Student: The target is a four helix bundle protein from Gemmatimonadota, and the binder is a nanobody.

Target: MLPPVAPYERLAAWRLSYRLVLGVYDATDDFPKHELYGLTSQARRAAFSVVANIAEGSAKRGGPEFRRYLDVALGSITELEVALLLARDRRYLTVESWTALERLRNHAGAVLWRLYQAISRHGHQKP

Starting nanobody: EVQLVESGGGLVQPGGSLRLSCVGSGRLSDILYNGWYRQAPGQEPEFLARINFVGKTHYADSVKGRFTISRDLAKSTVYLQMDYLKPEDTAVYYCNAIGLFTDDEAWGQGTQVTVSS

Predicted starting complex, target first:
Amino acid sequence: MLPPVAPYERLAAWRLSYRLVLGVYDATDDFPKHELYGLTSQARRAAFSVVANIAEGSAKRGGPEFRRYLDVALGSITELEVALLLARDRRYLTVESWTALERLRNHAGAVLWRLYQAISRHGHQKP
Amino acid sequence: EVQLVESGGGLVQPGGSLRLSCVGSGRLSDILYNGWYRQAPGQEPEFLARINFVGKTHYADSVKGRFTISRDLAKSTVYLQMDYLKPEDTAVYYCNAIGLFTDDEAWGQGTQVTVSS
């Protein structure tokens, strides 16, 4: 018997953000070692913050609390954007790799924004 | 939407080399991983190699040093170069792809590799 899926796994925003975390870990794996506690850590932390806040917010009672966590996740999407821009400009990522990851980040952010709007529009939401 | 077609299999003598190709169809999903697997009759599928979207590779210990995965992004093609082939490498070889935007897997139909005198 397979275990049941966690409630947050049903959210497209969470699933895309989890894909984004995987992509960021892969993209940063070969960054210079002197970045291990710098840009590598910052990018990974921002990406993980997105998926963690969606999951944690979905476990809270009521839409206002869920929205608070989603707002943090949206901020982390933007923090990740800056980290990836720097990685491109430092030449840690090829233009092709950066473009692929940016498309994923942008898509995850768009779906997250729609989730945020959906919670705001209804005024009440159970995760 | 994503279809994968393997080619390049065939009969080869022990010690020989073969290059497999895996061509993706359509415009493309963005791909997080491309991989190669093989399955001999009556056995579980065996992982061989993968390459991620930034080009980093990983190999099973059983083929490290003999097999090389590579790709050509312009042709949407992933390759498996197989050198120093042994009779134990006889199997059907499959490529797969895991999308960057979803965790859905696409698999090719397989190509037979036979290593025999």

What is the site like?

Tutor: It is mostly helical. Numbered sequentially along each chain, the target offers a nonpolar patch (Leu22, Gly23, Ala100, Leu101, Leu104), basic residues (Arg15, Arg19, Arg103) and acidic ones (Asp26, Asp29, Asp30). All structures and binding effects here are computed rather than measured. Each variant is compared with its parent, the best design so far.

Student: What does Phe53Arg + Phe101Met + Asp103Arg do to the nanobody?

Tutor: It is predicted to weaken binding greatly. In the parent, Phe53 in CDR2 rests on target Gly23 and Leu101. In CDR3, Phe101 lies against target Arg103, Leu104 and His107, while Asp103 grazes target Arg19. The variant cannot be placed reliably, and no single mutation can be blamed.

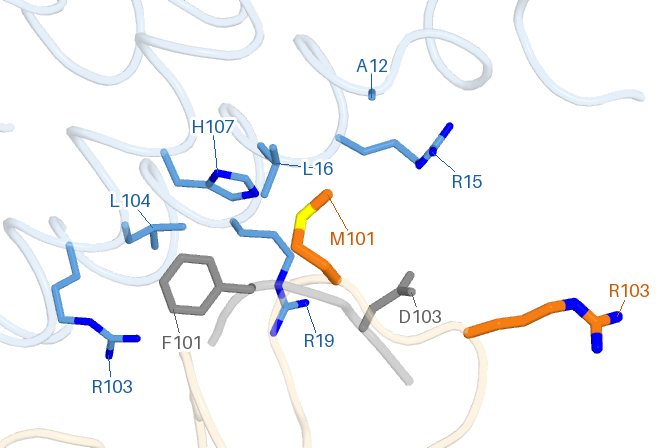
Phe101Met and Asp103Arg are overlaid on the parent's pose near target Arg19, Arg103 and His107, with old side chains gray, new ones orange and target residues blue. Dashes in these pictures mark polar contacts in a single prediction; the text follows the consensus of the predictions, so the two can differ.

Student: And Tyr33Gly + Phe53Tyr + Thr102Tyr?

Tutor: A much weaker binder is expected. Besides altering Phe53, it replaces Tyr33, which hydrogen bonds to target Asp26, and Thr102, which has a backbone hydrogen bond to target Arg19. No dependable pose emerges to show new contacts.

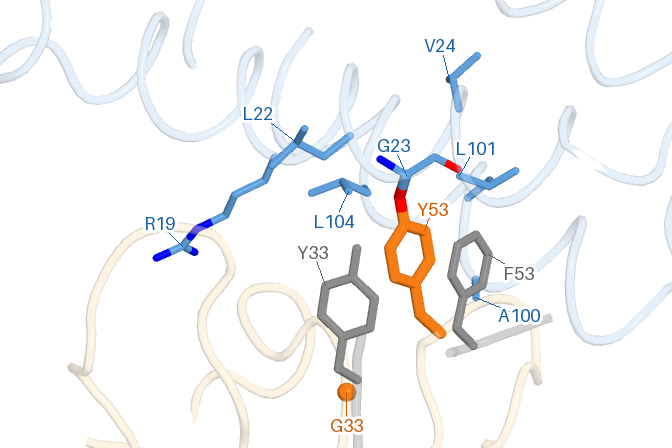
Phe53Tyr and Tyr33Gly are shown with target Leu22, Gly23 and Leu101.

Student: What about Phe101His alone?

Tutor: It is predicted to weaken binding. Its pose is uncertain, but a smaller, more polar ring may cover target Arg103, Leu104 and His107 less well than phenylalanine.

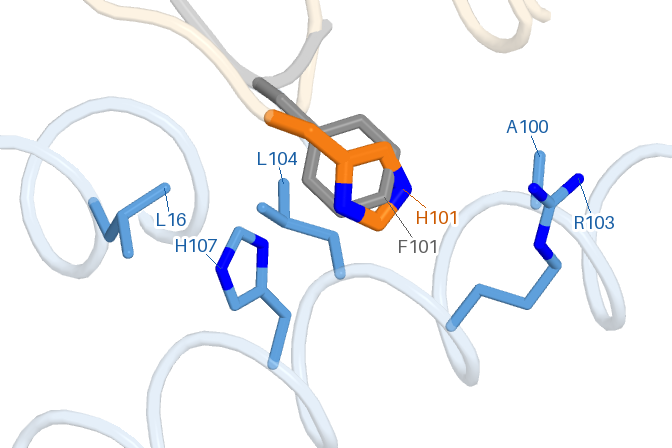
Phe101His is shown with target Arg103, Leu104 and His107.

Student: How does Leu32Phe fare?

Tutor: It is predicted to strengthen binding greatly, and becomes the parent. In CDR1, leucine touches target Leu22, whereas phenylalanine also reaches Arg19, plausibly because a broad ring lies well along an arginine. Binder Phe53 adds target Ala100 and Leu104, and binder Ser29 gains a backbone hydrogen bond to target Arg103. Some contacts disappear, including Tyr33's bond to target Asp26.

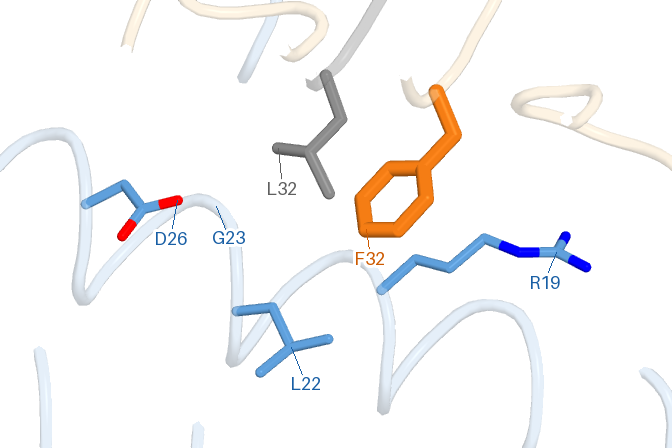
Leu32Phe is shown with target Arg19 and Leu22.

Student: What happens with Phe53Asn?

Tutor: Binding is predicted to weaken sharply. The parent's ring spans target Gly23, Ala100, Leu101 and Leu104. A short polar amide probably suits that patch poorly, though there is no trustworthy pose to confirm it.

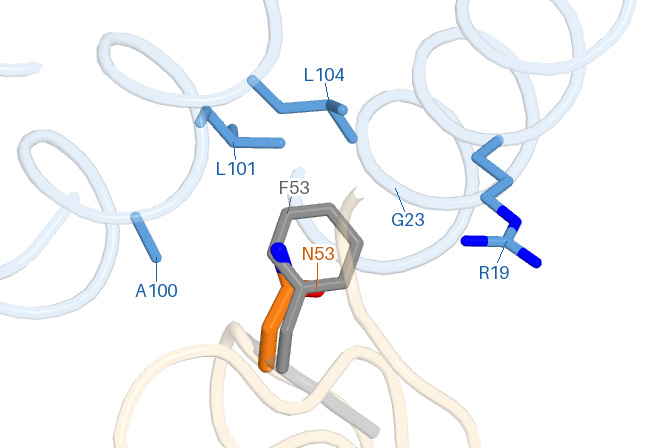
Phe53Asn is shown with target Gly23, Ala100, Leu101 and Leu104.

Student: And Val54Lys?

Tutor: This is expected to be a much weaker binder. Valine, in CDR2, touches target Leu101 and makes a backbone hydrogen bond to Ser97. Lysine instead bonds to the backbone of target Asp26 and forms a salt bridge with target Asp30. The pose shifts, so that Phe53 loses target Leu104 and Lys56 loses its bridge to target Asp29. The new charge pair apparently cannot repay that disruption.

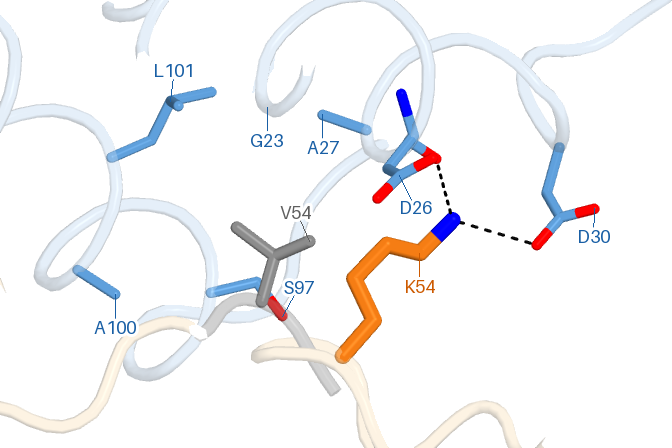
Val54Lys is shown with target Asp26, Asp30, Ser97 and Leu101.

Student: What does Asp103Arg do by itself?

Tutor: It is predicted to weaken binding. In this parent, binder Asp103 forms salt bridges with target Arg15 and Arg19. Arginine still touches Arg15 but loses both bridges and puts like charges together, a likely cost.

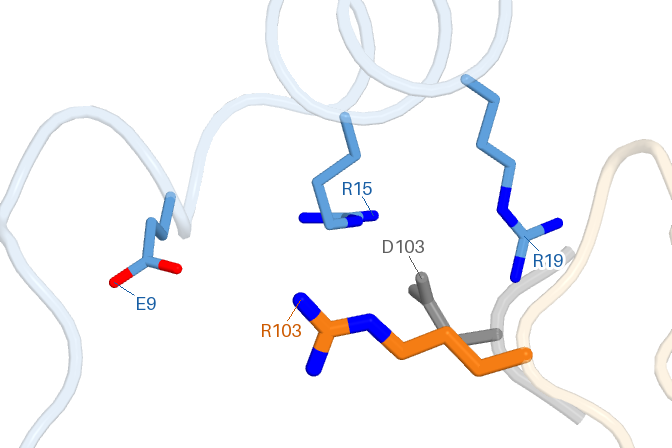
Asp103Arg is shown with target Arg15 and Arg19.

Student: How about Phe53Glu?

Tutor: A far weaker binder is expected. Of the ring's partners, glutamate keeps only target Ala100. Lost packing and a charge beside nonpolar surface probably both contribute.

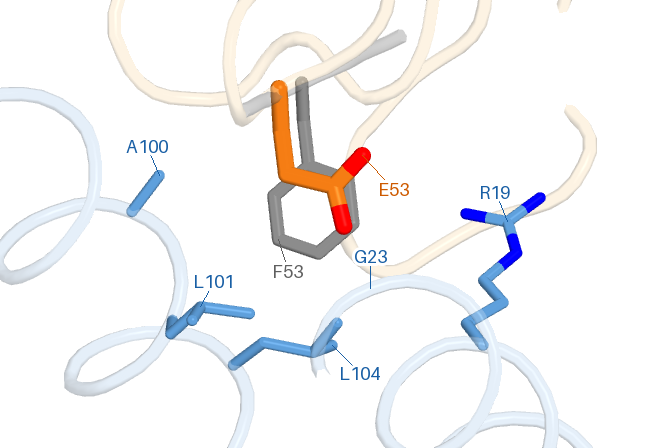
Phe53Glu is shown with target Gly23, Ala100, Leu101 and Leu104.

Student: And Ser29Glu?

Tutor: It is predicted to strengthen binding, and is carried forward. Either residue at this CDR1 position makes a backbone hydrogen bond to target Arg103, so the contacts do not explain the gain. Longer-range attraction to that arginine is one possibility.

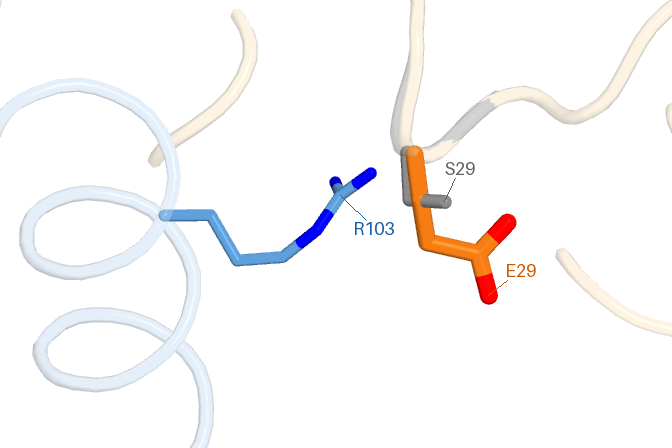
Ser29Glu is shown with target Arg103.

Student: What comes of Phe53Val + His58Met + Gly99Arg?

Tutor: Together they are predicted to weaken binding. Val53 retains only target Ala100, Met58 loses histidine's faint contact with target Asp26, and Arg99 makes a backbone hydrogen bond to target Arg19, which glycine only brushes. Losing the ring is a plausible cause, though it is not isolated here.

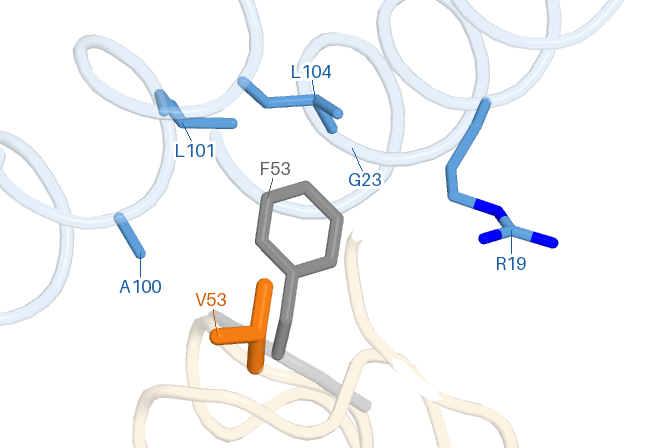
Phe53Val is shown with target Gly23, Ala100, Leu101 and Leu104.

Student: And Asn52Gly + Leu100Tyr + Asp103Leu?

Tutor: That variant is expected to be a much weaker binder. Gly52 gives up a hydrogen bond to target Asp26, while Tyr100 keeps leucine's contacts with target Arg19 and Leu104. Leu103 touches target Ala12 and Arg15, with a backbone hydrogen bond to the latter, but the salt bridges are gone. These losses may add up.

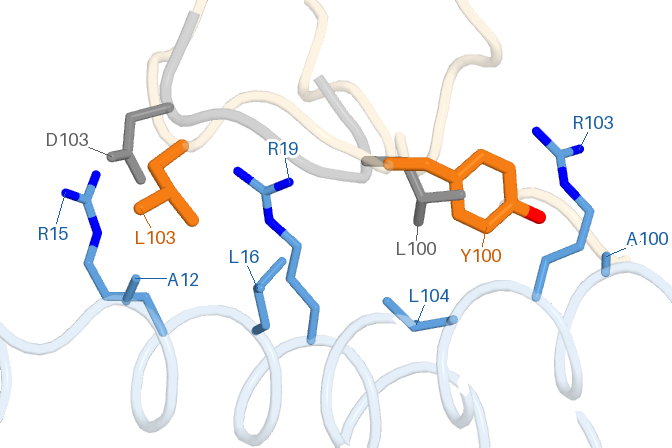
Leu100Tyr and Asp103Leu are shown with target Ala12, Arg15, Arg19 and Leu104.

Student: What about Ile31Leu + Asn34Val + Asn52Arg?

Tutor: A stronger binder is expected, and all three mutations enter the parent. In CDR2, Arg52 turns the hydrogen bond with target Asp26 into a salt bridge. Binder positions 31 and 34 have no lasting target contact before or after. Elsewhere, Val54 gains target Asp26 but loses its bond to Ser97, and Lys56 loses its bridge to target Asp30. The new bridge may explain the gain, but the CDR1 mutations could also shape their loop.

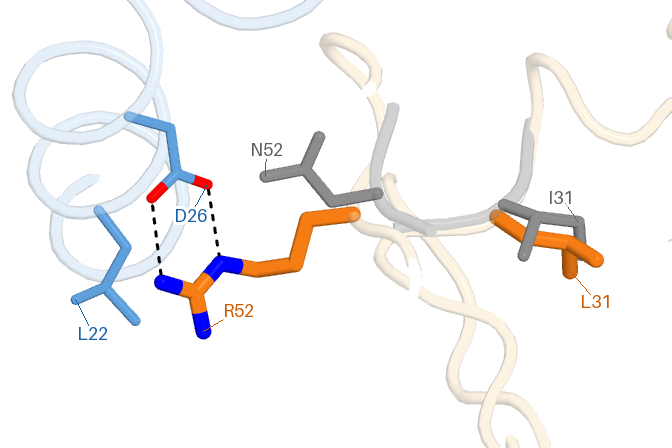
Asn52Arg and Ile31Leu are shown with target Leu22 and Asp26.

Student: How does Leu100Ala fare?

Tutor: It is predicted to weaken binding. The backbone hydrogen bond to target Arg19 survives, but alanine no longer reaches target Leu104, suggesting that leucine's nonpolar bulk matters.

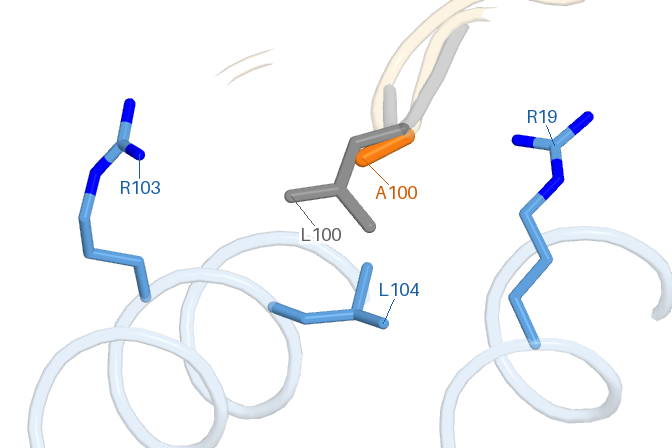
Leu100Ala is shown with target Arg19 and Leu104.

Student: And Arg27Tyr?

Tutor: Predicted binding is essentially unchanged, so the parent stays. Arg27, in CDR1, sits near the like charge of target Arg103, while tyrosine makes no consistent contact. Removing that possible repulsion seems to buy little.

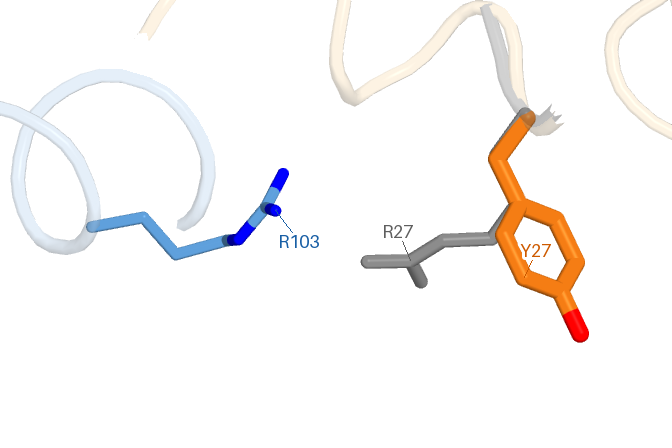
Arg27Tyr is shown with target Arg103.

Student: What does Lys56Tyr + Leu100Ile + Asp103Glu do?

Tutor: It is predicted to weaken binding greatly. In the parent, Lys56 pairs with target Asp29, Leu100 meets target Leu104, and Asp103 pairs with target Arg15 and Arg19. Two mutations are conservative, but with no reliable placement and three changes at once, the cause stays open.

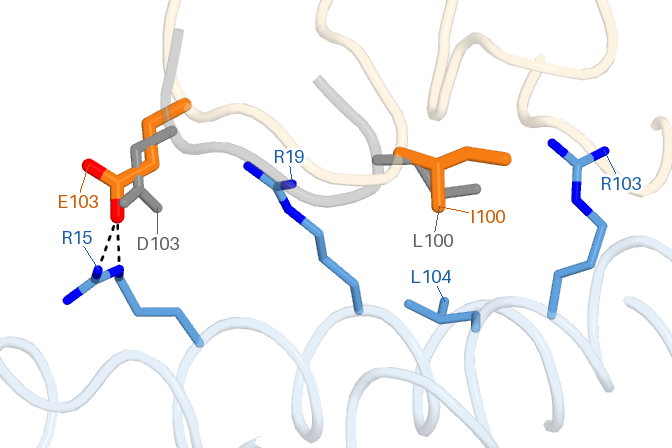
Leu100Ile and Asp103Glu are shown with target Arg15, Arg19 and Leu104.

Student: How about Asp103Trp?

Tutor: It is expected to be a weaker binder. Tryptophan lies against target Arg15, Leu16 and Arg19 without the salt bridges, and binder Phe32, Leu100 and Phe101 each lose some packing. Added surface apparently cannot replace charge pairing.

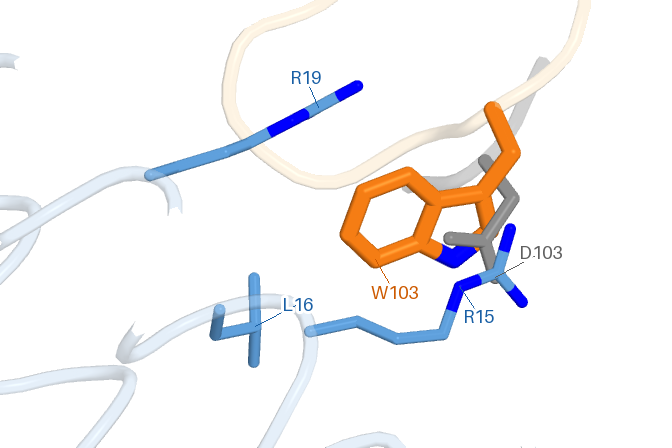
Asp103Trp is shown with target Arg15, Leu16 and Arg19.

Student: And Phe32His?

Tutor: Binding is predicted to weaken. Histidine keeps target Arg19 but loses Leu22, which suggests that this position needs a hydrophobic side chain covering both.

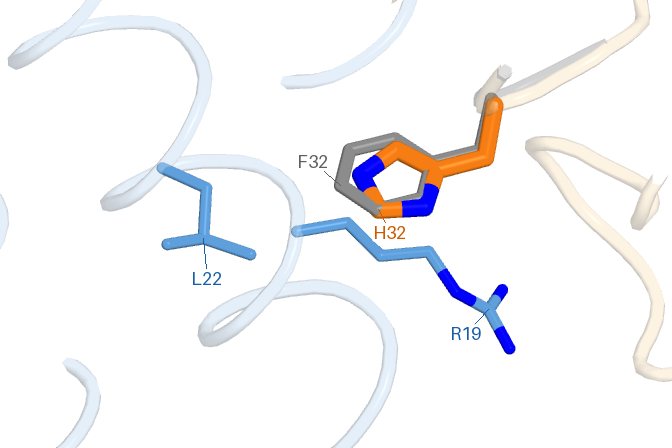
Phe32His is shown with target Arg19 and Leu22.

Student: What about Asp103Leu alone?

Tutor: A weaker binder is expected. Leucine still rests against target Arg15 but cannot form salt bridges with it or Arg19, again pointing to the value of aspartate's charge.

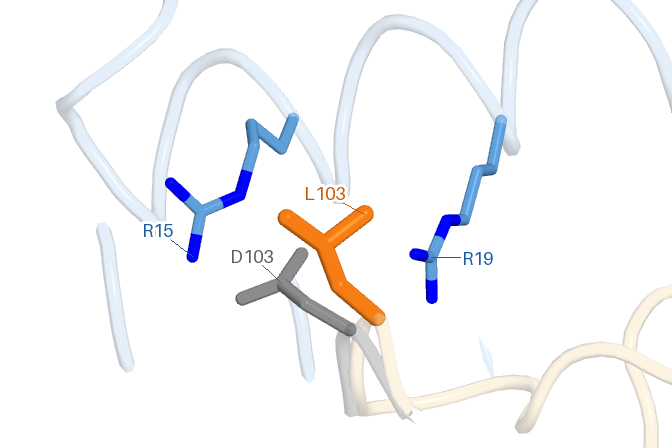
Asp103Leu is shown with target Arg15 and Arg19.

Student: Which design comes out best overall?

Tutor: The one carrying Ser29Glu + Ile31Leu + Leu32Phe + Asn34Val + Asn52Arg. It is expected to be a much stronger binder than the start, and its interface is modelled with confidence.

Final nanobody: EVQLVESGGGLVQPGGSLRLSCVGSGRLEDLFYVGWYRQAPGQEPEFLARIRFVGKTHYADSVKGRFTISRDLAKSTVYLQMDYLKPEDTAVYYCNAIGLFTDDEAWGQGTQVTVSS

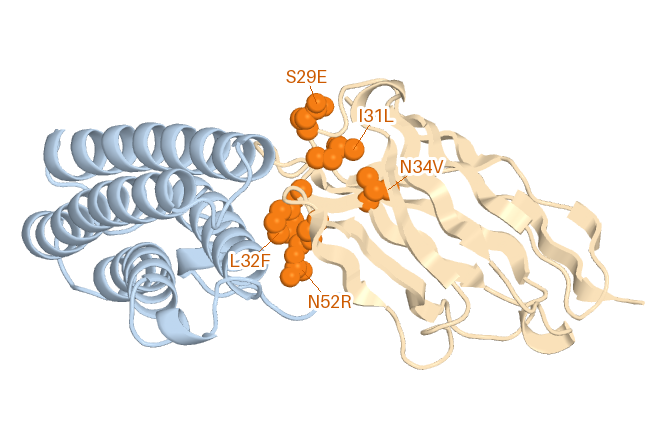
The final complex shows the target in pale blue and the binder in pale orange, with side chains that differ from the start as orange spheres.

Student: So what does this target want from a binder?

Tutor: The predictions favor a hydrophobic center flanked by matched charges. In the center, binder Phe32 covers target Arg19 and Leu22, Phe53 spans the patch around target Gly23 and Leu101, and binder Leu100 and Phe101 meet target Leu104. Around it, they favor positive Arg52 and Lys56 facing target Asp26 and Asp29, aspartate at binder position 103 facing target Arg15 and Arg19, and the binder's acidic Glu29 and Asp30 near target Arg103. Support for Arg52 and Lys56 comes only from contacts and combined mutations, and for binder Asp30 from contacts alone.

The predictions disfavor smaller or more polar side chains at binder positions 32, 53, 100 and 101, lysine in place of Val54, and trading the salt bridges of Asp103 for nonpolar bulk or a positive charge.